# Mutating an antibody against a *Schwartzia succinivorans* biotin-requiring enzyme

Target sequence, possibly one domain of the enzyme: MRRIYLAAALLILTAAGGLLWRCMPVPVNAVVGGKVTWVIPKGSEVREGSELVRISTLTGGEIAAARSKTEGTVSEVCVREGDSIVSGAVVVRIDKK

Starting Fv, numbered sequentially along each chain: VH: QVQLQHSGGGLEQPGGSLRISCAASGFSISYSRMSWVRQAPGKGLQWVSTIFGVGSLTHYADSVRGRFTVSRDTSKNMVYLQMNSLRVEDTALYYCVKGGSTDEFWGQGTLVTVSS VL: DIQMTQSPATLSVSPGETVTLSCRASQSVNNFLAWYRHKAGQAPMILVSGATARASGAPARFSGSGYGTEFTLTITSLQSEDFAVYYCLQQQKGVNTFGQGTKVEVK

Co-folded model of the target and the binder:
Amino acid sequence: MRRIYLAAALLILTAAGGLLWRCMPVPVNAVVGGKVTWVIPKGSEVREGSELVRISTLTGGEIAAARSKTEGTVSEVCVREGDSIVSGAVVVRIDKK
Amino acid sequence: QVQLQHSGGGLEQPGGSLRISCAASGFSISYSRMSWVRQAPGKGLQWVSTIFGVGSLTHYADSVRGRFTVSRDTSKNMVYLQMNSLRVEDTALYYCVKGGSTDEFWGQGTLVTVSS
Amino acid sequence: DIQMTQSPATLSVSPGETVTLSCRASQSVNNFLAWYRHKAGQAPMILVSGATARASGAPARFSGSGYGTEFTLTITSLQSEDFAVYYCLQQQKGVNTFGQGTKVEVK
Repeated sequence: MRRIYLAAALLILTAAGGLLWRCMPVPVNAVVGGKVTWVIPKGSEVREGSELVRISTLTGGEIAAARSKTEGTVSEVCVREGDSIVSGAVVVRIDKK
Repeated sequence: QVQLQHSGGGLEQPGGSLRISCAASGFSISYSRMSWVRQAPGKGLQWVSTIFGVGSLTHYADSVRGRFTVSRDTSKNMVYLQMNSLRVEDTALYYCVKGGSTDEFWGQGTLVTVSS
Repeated sequence: DIQMTQSPATLSVSPGETVTLSCRASQSVNNFLAWYRHKAGQAPMILVSGATARASGAPARFSGSGYGTEFTLTITSLQSEDFAVYYCLQQQKGVNTFGQGTKVEVK
């Protein structure tokens, strides 16, 4: 009886893990660091090249720190205006179309 | 609760100066994008200026650049717009606006009138 | 400078209708576009940000679409409070620009 429950639990965890992996939103990483001046709202539709996060420059302008590589919907926003971010940080997750 | 309270509006002559203020409560301006937007009588909305919560990054519309200065006092949670070299076309209702990713809050506005 | 052009300038419609408002940018603003409703005597209310994301507190009857230079706001089942002026705002490059507005009035 105990081994049956453990085997069933492992099967459920393995199946759930596999489904989560296939359905997991795709992370988008910052290609450059800086202080965040704008971030795309959760739920926004995006296309290839859509700007997701902007950072300040020393000259008082803004540049894109992350762009979408795919079409989809923003499912998670991991940063907010005012944050300092580094190159490689996950900033947004996207549900691909 | 987010609230934005205006003060400092009024009547001024062309070439004069005026400072308008926005007192924020329910959030810290240190972490918010704050903007000024105006509407002249019978006209549409016009963005004037933005100050970002971190680092004093500021932006201005071309029509006010060099004449207006946006600033903040984080210890008092206040945003200011210093308006110099006023022109008749600066006559408008001025709104203080708190930006955000999905939320935006507007004050009730303060009237600035510039006339001879 | 990015110019924002809204059409139509005025729209005369009846309550309960579905309407579509247009906003065109003179150059790409990607997804940096917001929609506002402005009723006389009140502060403007944001309806949509990021071109397509309905703002918190905006009624479900509002939806935005578009990317680049062409954007639309759709209002399904127009309510009495929706007879107002609507603005789009581009935020592509730190300097923001409102469109000139579309007035939605009762037929």

Every structure and binding outcome here was predicted, and none was measured.

## 1. VH 31, 32, 52 and 100

We begin in VH, with aspartate in place of Tyr31, tyrosine in place of Ser32, leucine in place of Phe52 and alanine in place of Gly100. Tyr31 had grazed the target's Glu81, Phe52 had rested on its Thr37, and the others lacked steady contacts.

This variant was predicted to bind far better and became the template. VH Asp31 formed a salt bridge with target Lys35 and a backbone hydrogen bond with Gly82. VH Tyr32 lay against Glu81, and VH Leu52 against Thr37 and Glu62. Charge pairing probably helped, though the mutations share the credit.

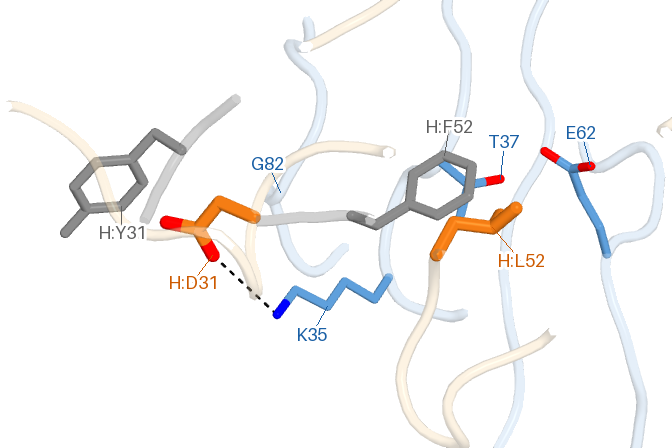
VH Asp31 and Leu52 near Lys35, Thr37, Glu62 and Gly82, with old side chains gray, new ones orange and target residues blue. The close-ups each come from a single predicted structure, whose polar contacts are dashed; the text counts only contacts that most of the models share.

## 2. VH 52; VL 32, 49 and 93

Next came serine in place of VH Leu52 and, in VL, isoleucine in place of Phe32, threonine in place of Ser49 and asparagine in place of Lys93. VL Phe32 had covered the target's Trp38, Glu51 and Arg54; the other VL residues made glancing contacts.

Predicted recognition deteriorated sharply. The pose shifted, and although VL Thr49 hydrogen-bonded to target Trp38, VH Ser52 left Thr37 and Glu62. Serine may be too small to fill that space.

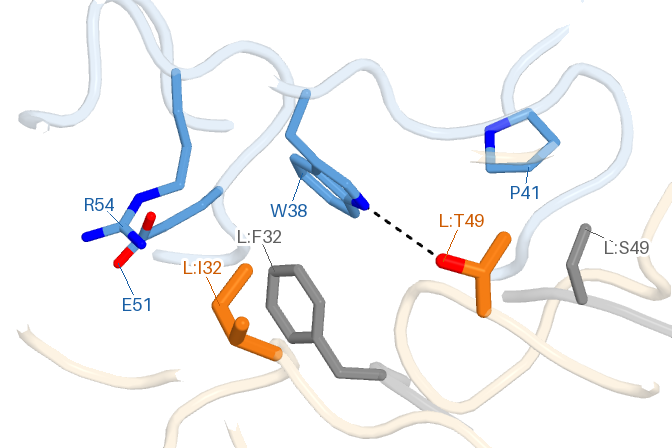
VL Ile32 and Thr49 near target Trp38, Pro41, Glu51 and Arg54.

## 3. VH 31 and 54; VL 31 and 32

Here VH took tyrosine in place of Asp31 and threonine in place of Val54, which had touched target Lys35 and Leu58. VL took glycine in place of the loosely engaged Asn31 and methionine in place of Phe32.

By the model's reckoning, this was a much weaker binder than the template. The salt bridge to target Lys35 disappeared, and VH Thr54 lost Leu58, suggesting that both charge and hydrophobic contact mattered.

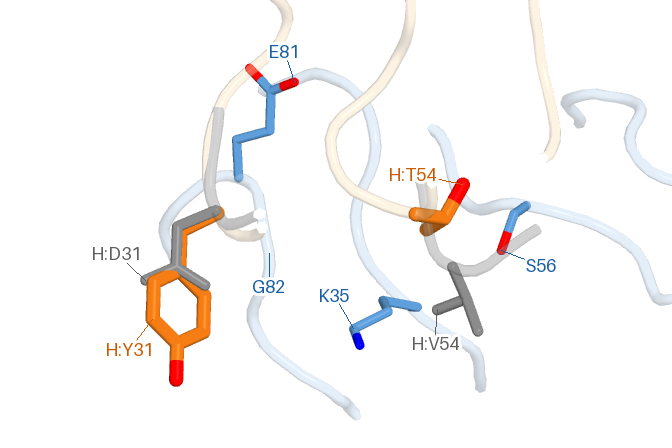
VH Thr54 and Tyr31 near target Lys35, Ser56, Glu81 and Gly82, with the old binder laid onto the new pose.

## 4. VH 29; VL 30, 32 and 93

Now consider valine in place of VH Ile29 and, in VL, serine in place of Asn30 and prolines in place of Phe32 and Lys93. The first two had no steady contacts; Phe32 covered target Trp38, Glu51 and Arg54, and Lys93 brushed Arg54.

The variant was predicted to be better able to bind, and became the template. VL Pro32 kept target Trp38 and Glu51, VL Pro93 settled against Arg54, and VL Asn31 hydrogen-bonded to the Glu51 backbone. The prolines may have stiffened their loops, and removing lysine may have eased repulsion from Arg54.

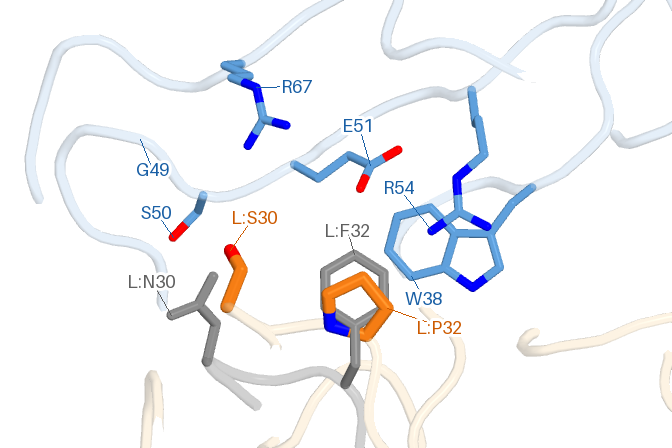
VL Pro32 and Ser30 near target Trp38, Ser50, Glu51 and Arg54.

## 5. VH 31, 52 and 100; VL 32

VH received tyrosine in place of Asp31, arginine in place of Leu52 and glycine in place of Ala100; VL received methionine in place of Pro32. The old residues had engaged target Lys35, Thr37, Glu81 and Trp38, respectively.

Recognition was expected to fall steeply, and no reliable pose emerged. Disturbing so many anchors together was plausibly too much.

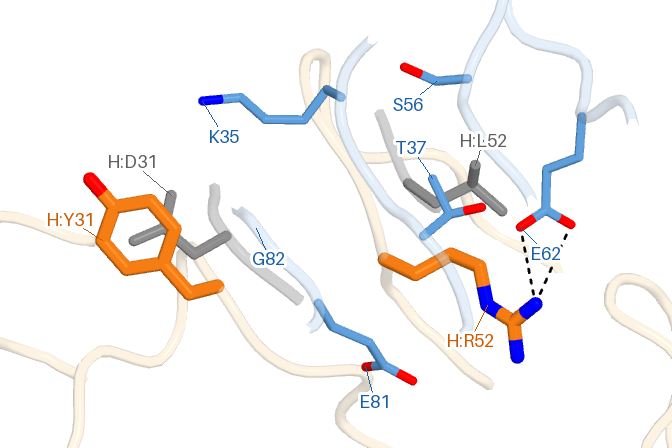
VH Tyr31 and Arg52 near target Lys35, Thr37, Glu62 and Gly82.

## 6. VH 31 and 57; VL 49 and 52

This time VH had leucine in place of Asp31 and valine in place of Leu57, a neighbour of target Gly61. VL had tyrosine in place of Ser49 and glutamate in place of Thr52, which had hydrogen-bonded to the target's Glu45 backbone.

The model judged this a far weaker binder and could not place it with confidence. Leucine cannot form the salt bridge, and the new glutamate might repel target Glu45.

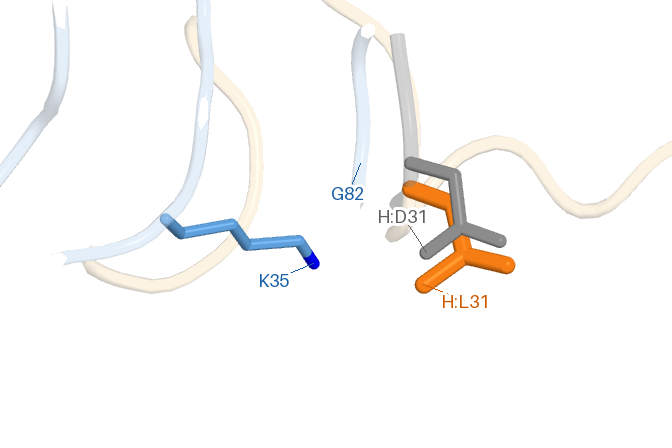
VH Leu31 near target Lys35 and Gly82, laid onto the template's pose.

## 7. VH 28 and 102; VL 31 and 92

We turn to threonine in place of VH Ser28, serine in place of VH Thr102, glutamine in place of VL Asn31 and glycine in place of VL Gln92. Ser28 lacked steady contacts, Thr102 touched target Pro41, Asn31 held Ser50 and Glu51, and Gln92 skimmed Arg54.

The variant was thought much less able to bind. VL Gly92 gained a backbone hydrogen bond to target Arg54, but VH Ser102 left Pro41. VL Gln31 exchanged the Glu51 backbone for bonds to Glu45 and Ser50, so its extra length may have been unhelpful.

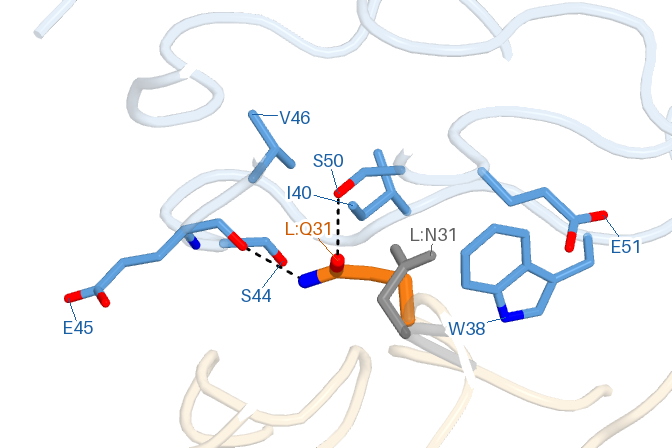
VL Gln31 near target Ile40, Glu45, Ser50 and Glu51.

## 8. VH 33; VL 31, 49 and 52

Tyrosine went in place of VH Arg33, which had a salt bridge to target Glu62 and hydrogen bonds to Thr37 and Glu81. VL took aspartate in place of Asn31, arginine in place of Ser49 and tyrosine in place of Thr52, along the target's Pro41-to-Glu51 stretch.

Predicted recognition worsened greatly, with no dependable pose. Losing the arginine's charge and placing an acid beside target Glu51 were both plausible causes.

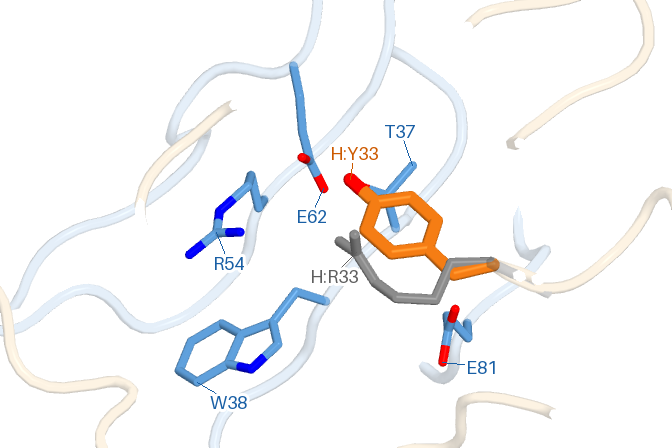
VH Tyr33 near target Thr37, Arg54, Glu62 and Glu81, laid onto the template's pose.

## 9. VH 32; VL 30, 31 and 93

Here we had phenylalanine in place of VH Tyr32, which lay against target Glu81. VL had leucine in place of Ser30 and serine in place of Asn31, both near target Ser50, and glycine in place of Pro93, beside Arg54.

The model rated this binder far below the template. VH Phe32 and VL Ser31 preserved the contacts with target Glu81 and Glu51, but VL Gly93 only grazed Arg54. A looser loop might be responsible; the contacts explain little.

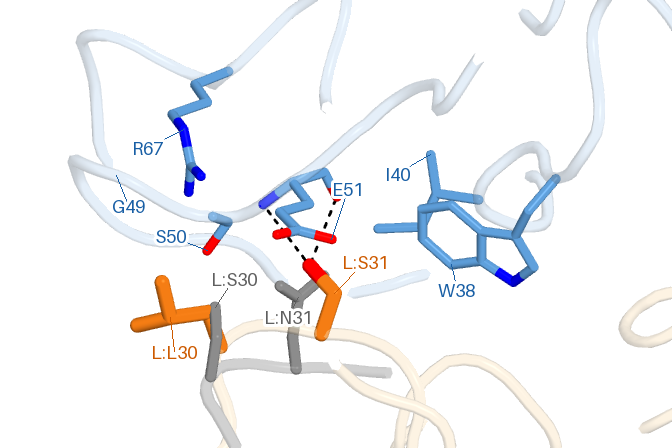
VL Ser31 and Leu30 near target Trp38, Ser50 and Glu51.

## 10. VH 31, 32 and 33; VL 53

VH took asparagine in place of Asp31, arginine in place of Tyr32 and glycine in place of Arg33, the partners of target Lys35, Glu81 and Glu62. VL took glutamine in place of Ala53, which sat against target Pro41 and Ser44.

This variant was predicted to bind far less well and had no trustworthy pose. Removing the charges behind both CDR-H1 salt bridges was the likeliest reason.

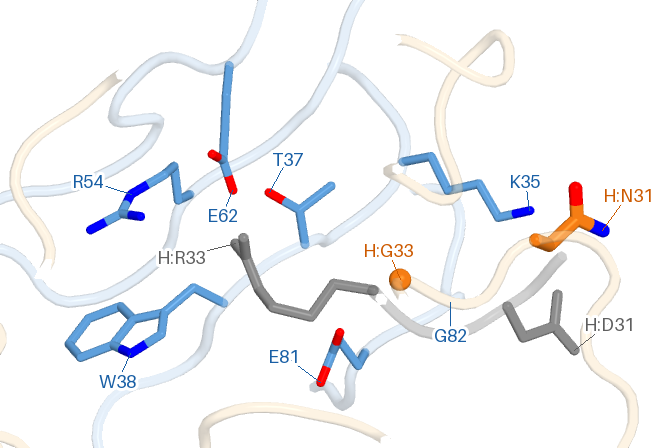
VH Gly33 and Asn31 near target Lys35, Glu62 and Glu81, laid onto the template's pose.

## 11. VH 31, 32 and 52; VL 49

Now VH carried tyrosine in place of Asp31, arginine in place of Tyr32 and tryptophan in place of Leu52, facing target Lys35, Glu81 and Thr37. VL carried asparagine in place of Ser49, which brushed target Pro41.

Computed recognition declined markedly. VH Trp52 retained leucine's contacts, but VH Arg32 formed no salt bridge with target Glu81. The missing bridge to Lys35 was again a suspect.

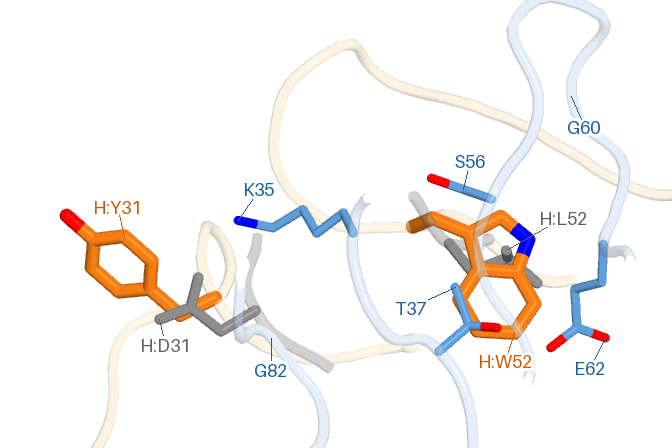
VH Trp52 and Tyr31 near target Lys35, Thr37, Glu62 and Gly82.

## 12. VH 53, 56 and 102; VL 92

In VH, proline went in place of Gly53, glycine in place of Ser56 and serine in place of Thr102; in VL, glycine went in place of Gln92. VH Gly53 had skimmed target Thr37 and Ser56, while VH Ser56 had no steady partner. Thr102 and Gln92 bordered target Pro41 and Arg54.

By the model's reckoning this was a stronger binder, and it became the template. VH Pro53 nestled against target Lys35, Thr37 and Ser56, and VL Gly92 bonded to Arg54 through its backbone. VH Asp31 lost Gly82 but kept its salt bridge. Since the mutations at VH 102 and VL 92 also appeared in variant 7, the CDR-H2 pair was the more tempting explanation, though never tested alone.

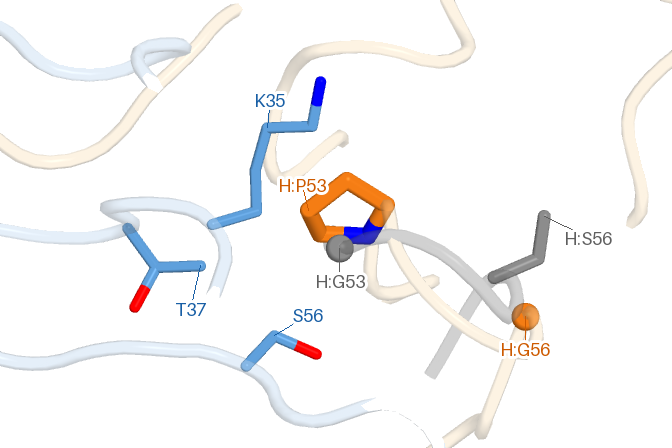
VH Pro53 and Gly56 near target Lys35, Thr37 and Ser56.

## 13. VH 32, 52 and 102; VL 49

Next we had methionine in place of VH Tyr32, valine in place of VH Leu52, and phenylalanines in place of VH Ser102 and VL Ser49. Tyr32 had covered target Glu81 and Gly82, Leu52 had touched Glu62, and both serines adjoined Pro41.

The variant was thought far less able to bind. VH Met32 and Phe102 found no steady partners, and VH Val52 touched target Thr37 instead of Glu62. Methionine perhaps could not replace tyrosine's flat ring.

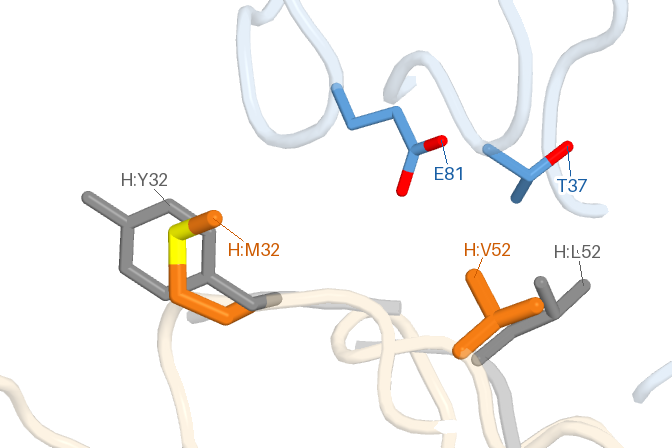
VH Val52 and Met32 near target Thr37 and Glu81, with the old binder laid onto the new pose.

## 14. VH 31, 53, 57 and 104

Staying in VH, take serine in place of Asp31, glycine in place of Pro53, glutamate in place of Leu57 and isoleucine in place of Glu104. Asp31 and Pro53 had both engaged target Lys35, Leu57 had touched Gly60, and Glu104 had no steady contact.

Predicted recognition dropped heavily. VH Ser31 and Glu57 hydrogen-bonded to the backbones of target Gly82 and Gly61, but this apparently could not repay the lost salt bridge and proline packing.

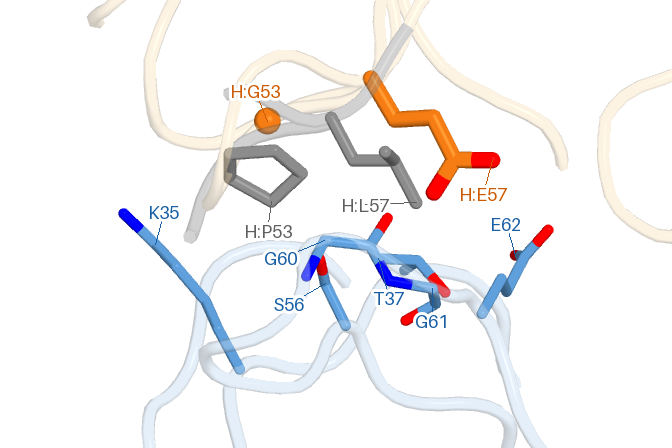
VH Glu57 and Gly53 near target Lys35, Thr37, Gly60 and Gly61.

## 15. VH 102; VL 50, 92 and 93

Threonine went in place of VH Ser102 and valine in place of VL Gly50, both near target Pro41. Aspartates went in place of VL Gly92 and Pro93, which held target Arg54.

The model made this a much weaker binder. VL Val50 pressed against target Ile40, Pro41 and Ser44, the pose shifted, and neither aspartate engaged Arg54. Added bulk may have displaced the antibody, and a nearby opposite charge did not guarantee a salt bridge.

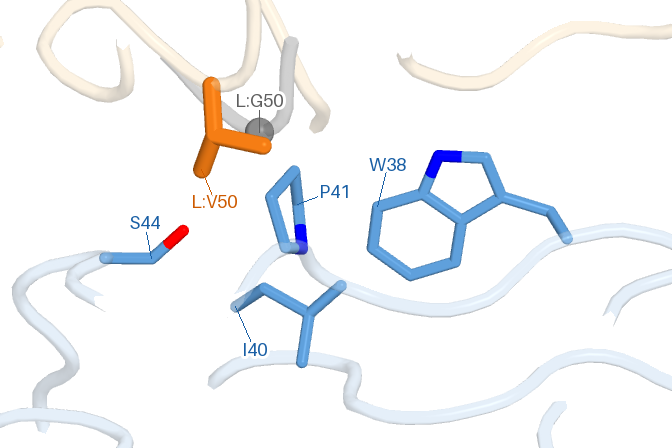
VL Val50 near target Trp38, Ile40, Pro41 and Ser44.

## 16. VH 31, 33 and 101; VL 94

VH received tyrosine in place of Asp31 and leucine in place of Arg33, both salt-bridge formers, and glutamine in place of Ser101, which hydrogen-bonded to target Val39 and Glu81. VL received lysine in place of Gly94, near target Glu62.

The variant was expected to bind far worse, and its placement was uncertain. The lost salt bridges probably contributed, leaving glutamine's effect unknown.

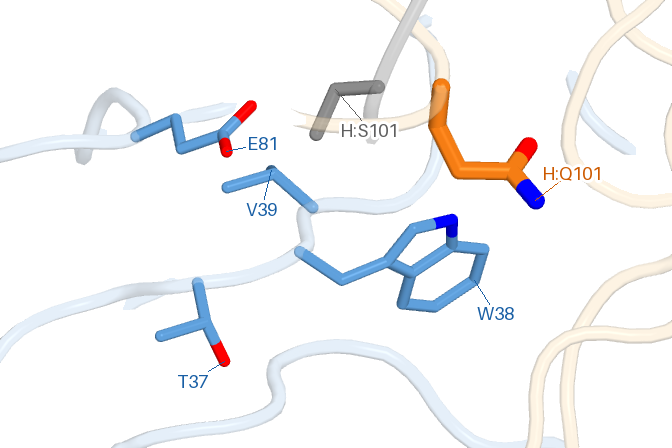
VH Gln101 near target Trp38, Val39 and Glu81, laid onto the template's pose.

## 17. VH 54 and 55; VL 30 and 50

Here VH had tyrosine in place of Val54 and valine in place of Gly55, both beside target Leu58. VL had phenylalanine in place of Ser30 and alanine in place of Gly50, which grazed target Ser50 and Pro41, respectively.

Modelled recognition deteriorated badly. VH Tyr54 traded target Lys35 for Thr57, while VL Ala50 met Ile40 and Pro41 and neighbouring VL contacts fell away. Even a methyl group may crowd VL 50.

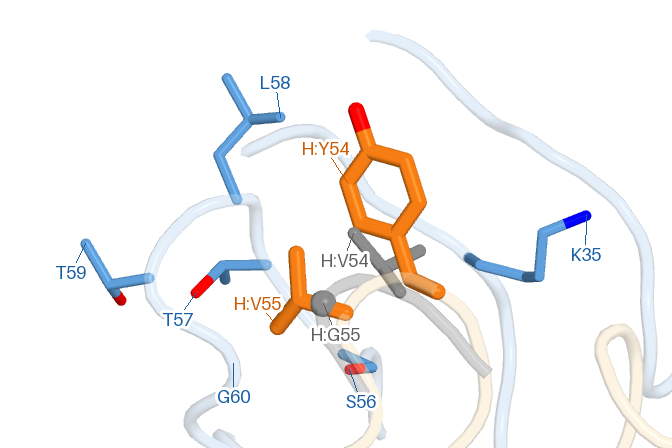
VH Tyr54 and Val55 near target Lys35, Thr57, Leu58 and Gly60.

## 18. VL 31, 52, 92 and 93

In VL, we had glutamine in place of Asn31, serine in place of Thr52, tyrosine in place of Gly92 and serine in place of Pro93. The first two had bonded to the target's Glu51 and Glu45 backbones, and the others had held Arg54.

By the model's reckoning, this bound far more weakly than the template. VL Gln31 again abandoned target Glu51, VL Ser52 kept its hydrogen bond but lost its packing, and VL Ser93 lost contact. These losses probably added up.

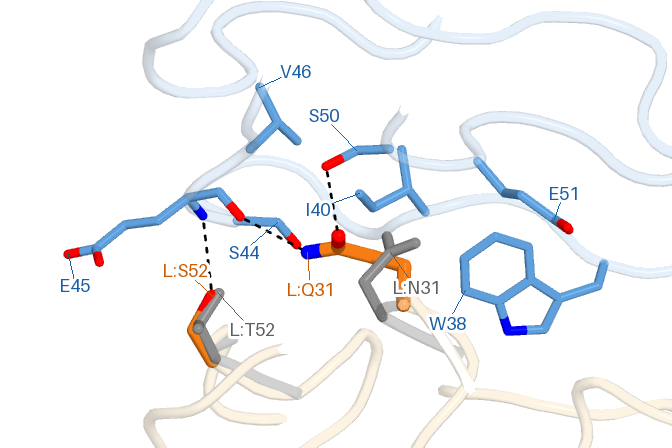
VL Gln31 and Ser52 near target Ile40, Glu45, Ser50 and Glu51.

## What this target wants from a binder

The best design was variant 12, which carried forward the mutations of variants 1 and 4. It had a confidently modelled interface and was predicted to bind far better than the starting antibody.

Its sequence: VH: QVQLQHSGGGLEQPGGSLRISCAASGFSVSDYRMSWVRQAPGKGLQWVSTILPVGGLTHYADSVRGRFTVSRDTSKNMVYLQMNSLRVEDTALYYCVKGASSDEFWGQGTLVTVSS VL: DIQMTQSPATLSVSPGETVTLSCRASQSVSNPLAWYRHKAGQAPMILVSGATARASGAPARFSGSGYGTEFTLTITSLQSEDFAVYYCLQQGPGVNTFGQGTKVEVK

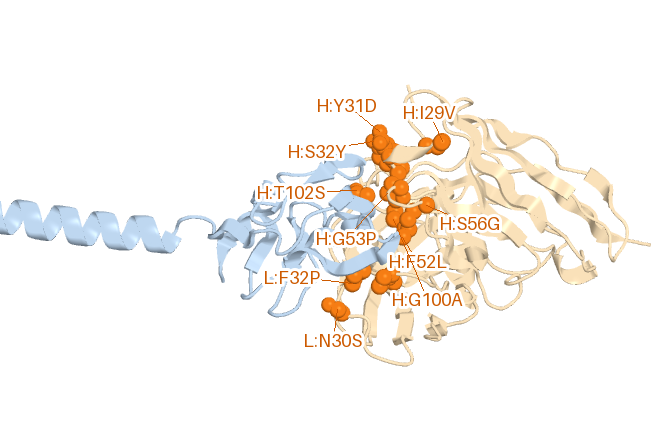
The final complex, with the target pale blue, the binder pale orange and side chains that differ from the start as orange spheres.

The predictions favored complementary charges in CDR-H1: VH Asp31 for target Lys35 and VH Arg33 for Glu62, with VH Tyr32 covering Glu81. Nearby, they favored compact nonpolar side chains, VH Leu52, Pro53 and Val54, against the target's Lys35, Thr37, Leu58 and Glu62. Small VH Ala100 and Ser101 supplied hydrogen bonds to Glu81.

In VL, they favored short polar Asn31 and Thr52 for the target's Glu51 and Glu45 backbones, Pro32 against Trp38, and Gly92 with Pro93 at Arg54.

They disfavored removing either salt bridge, enlarging VL Ser49 or Gly50 beside target Pro41, and replacing VL Asn31 or the introduced prolines. Because mutations always came in groups, these preferences remain inferences from recurring patterns.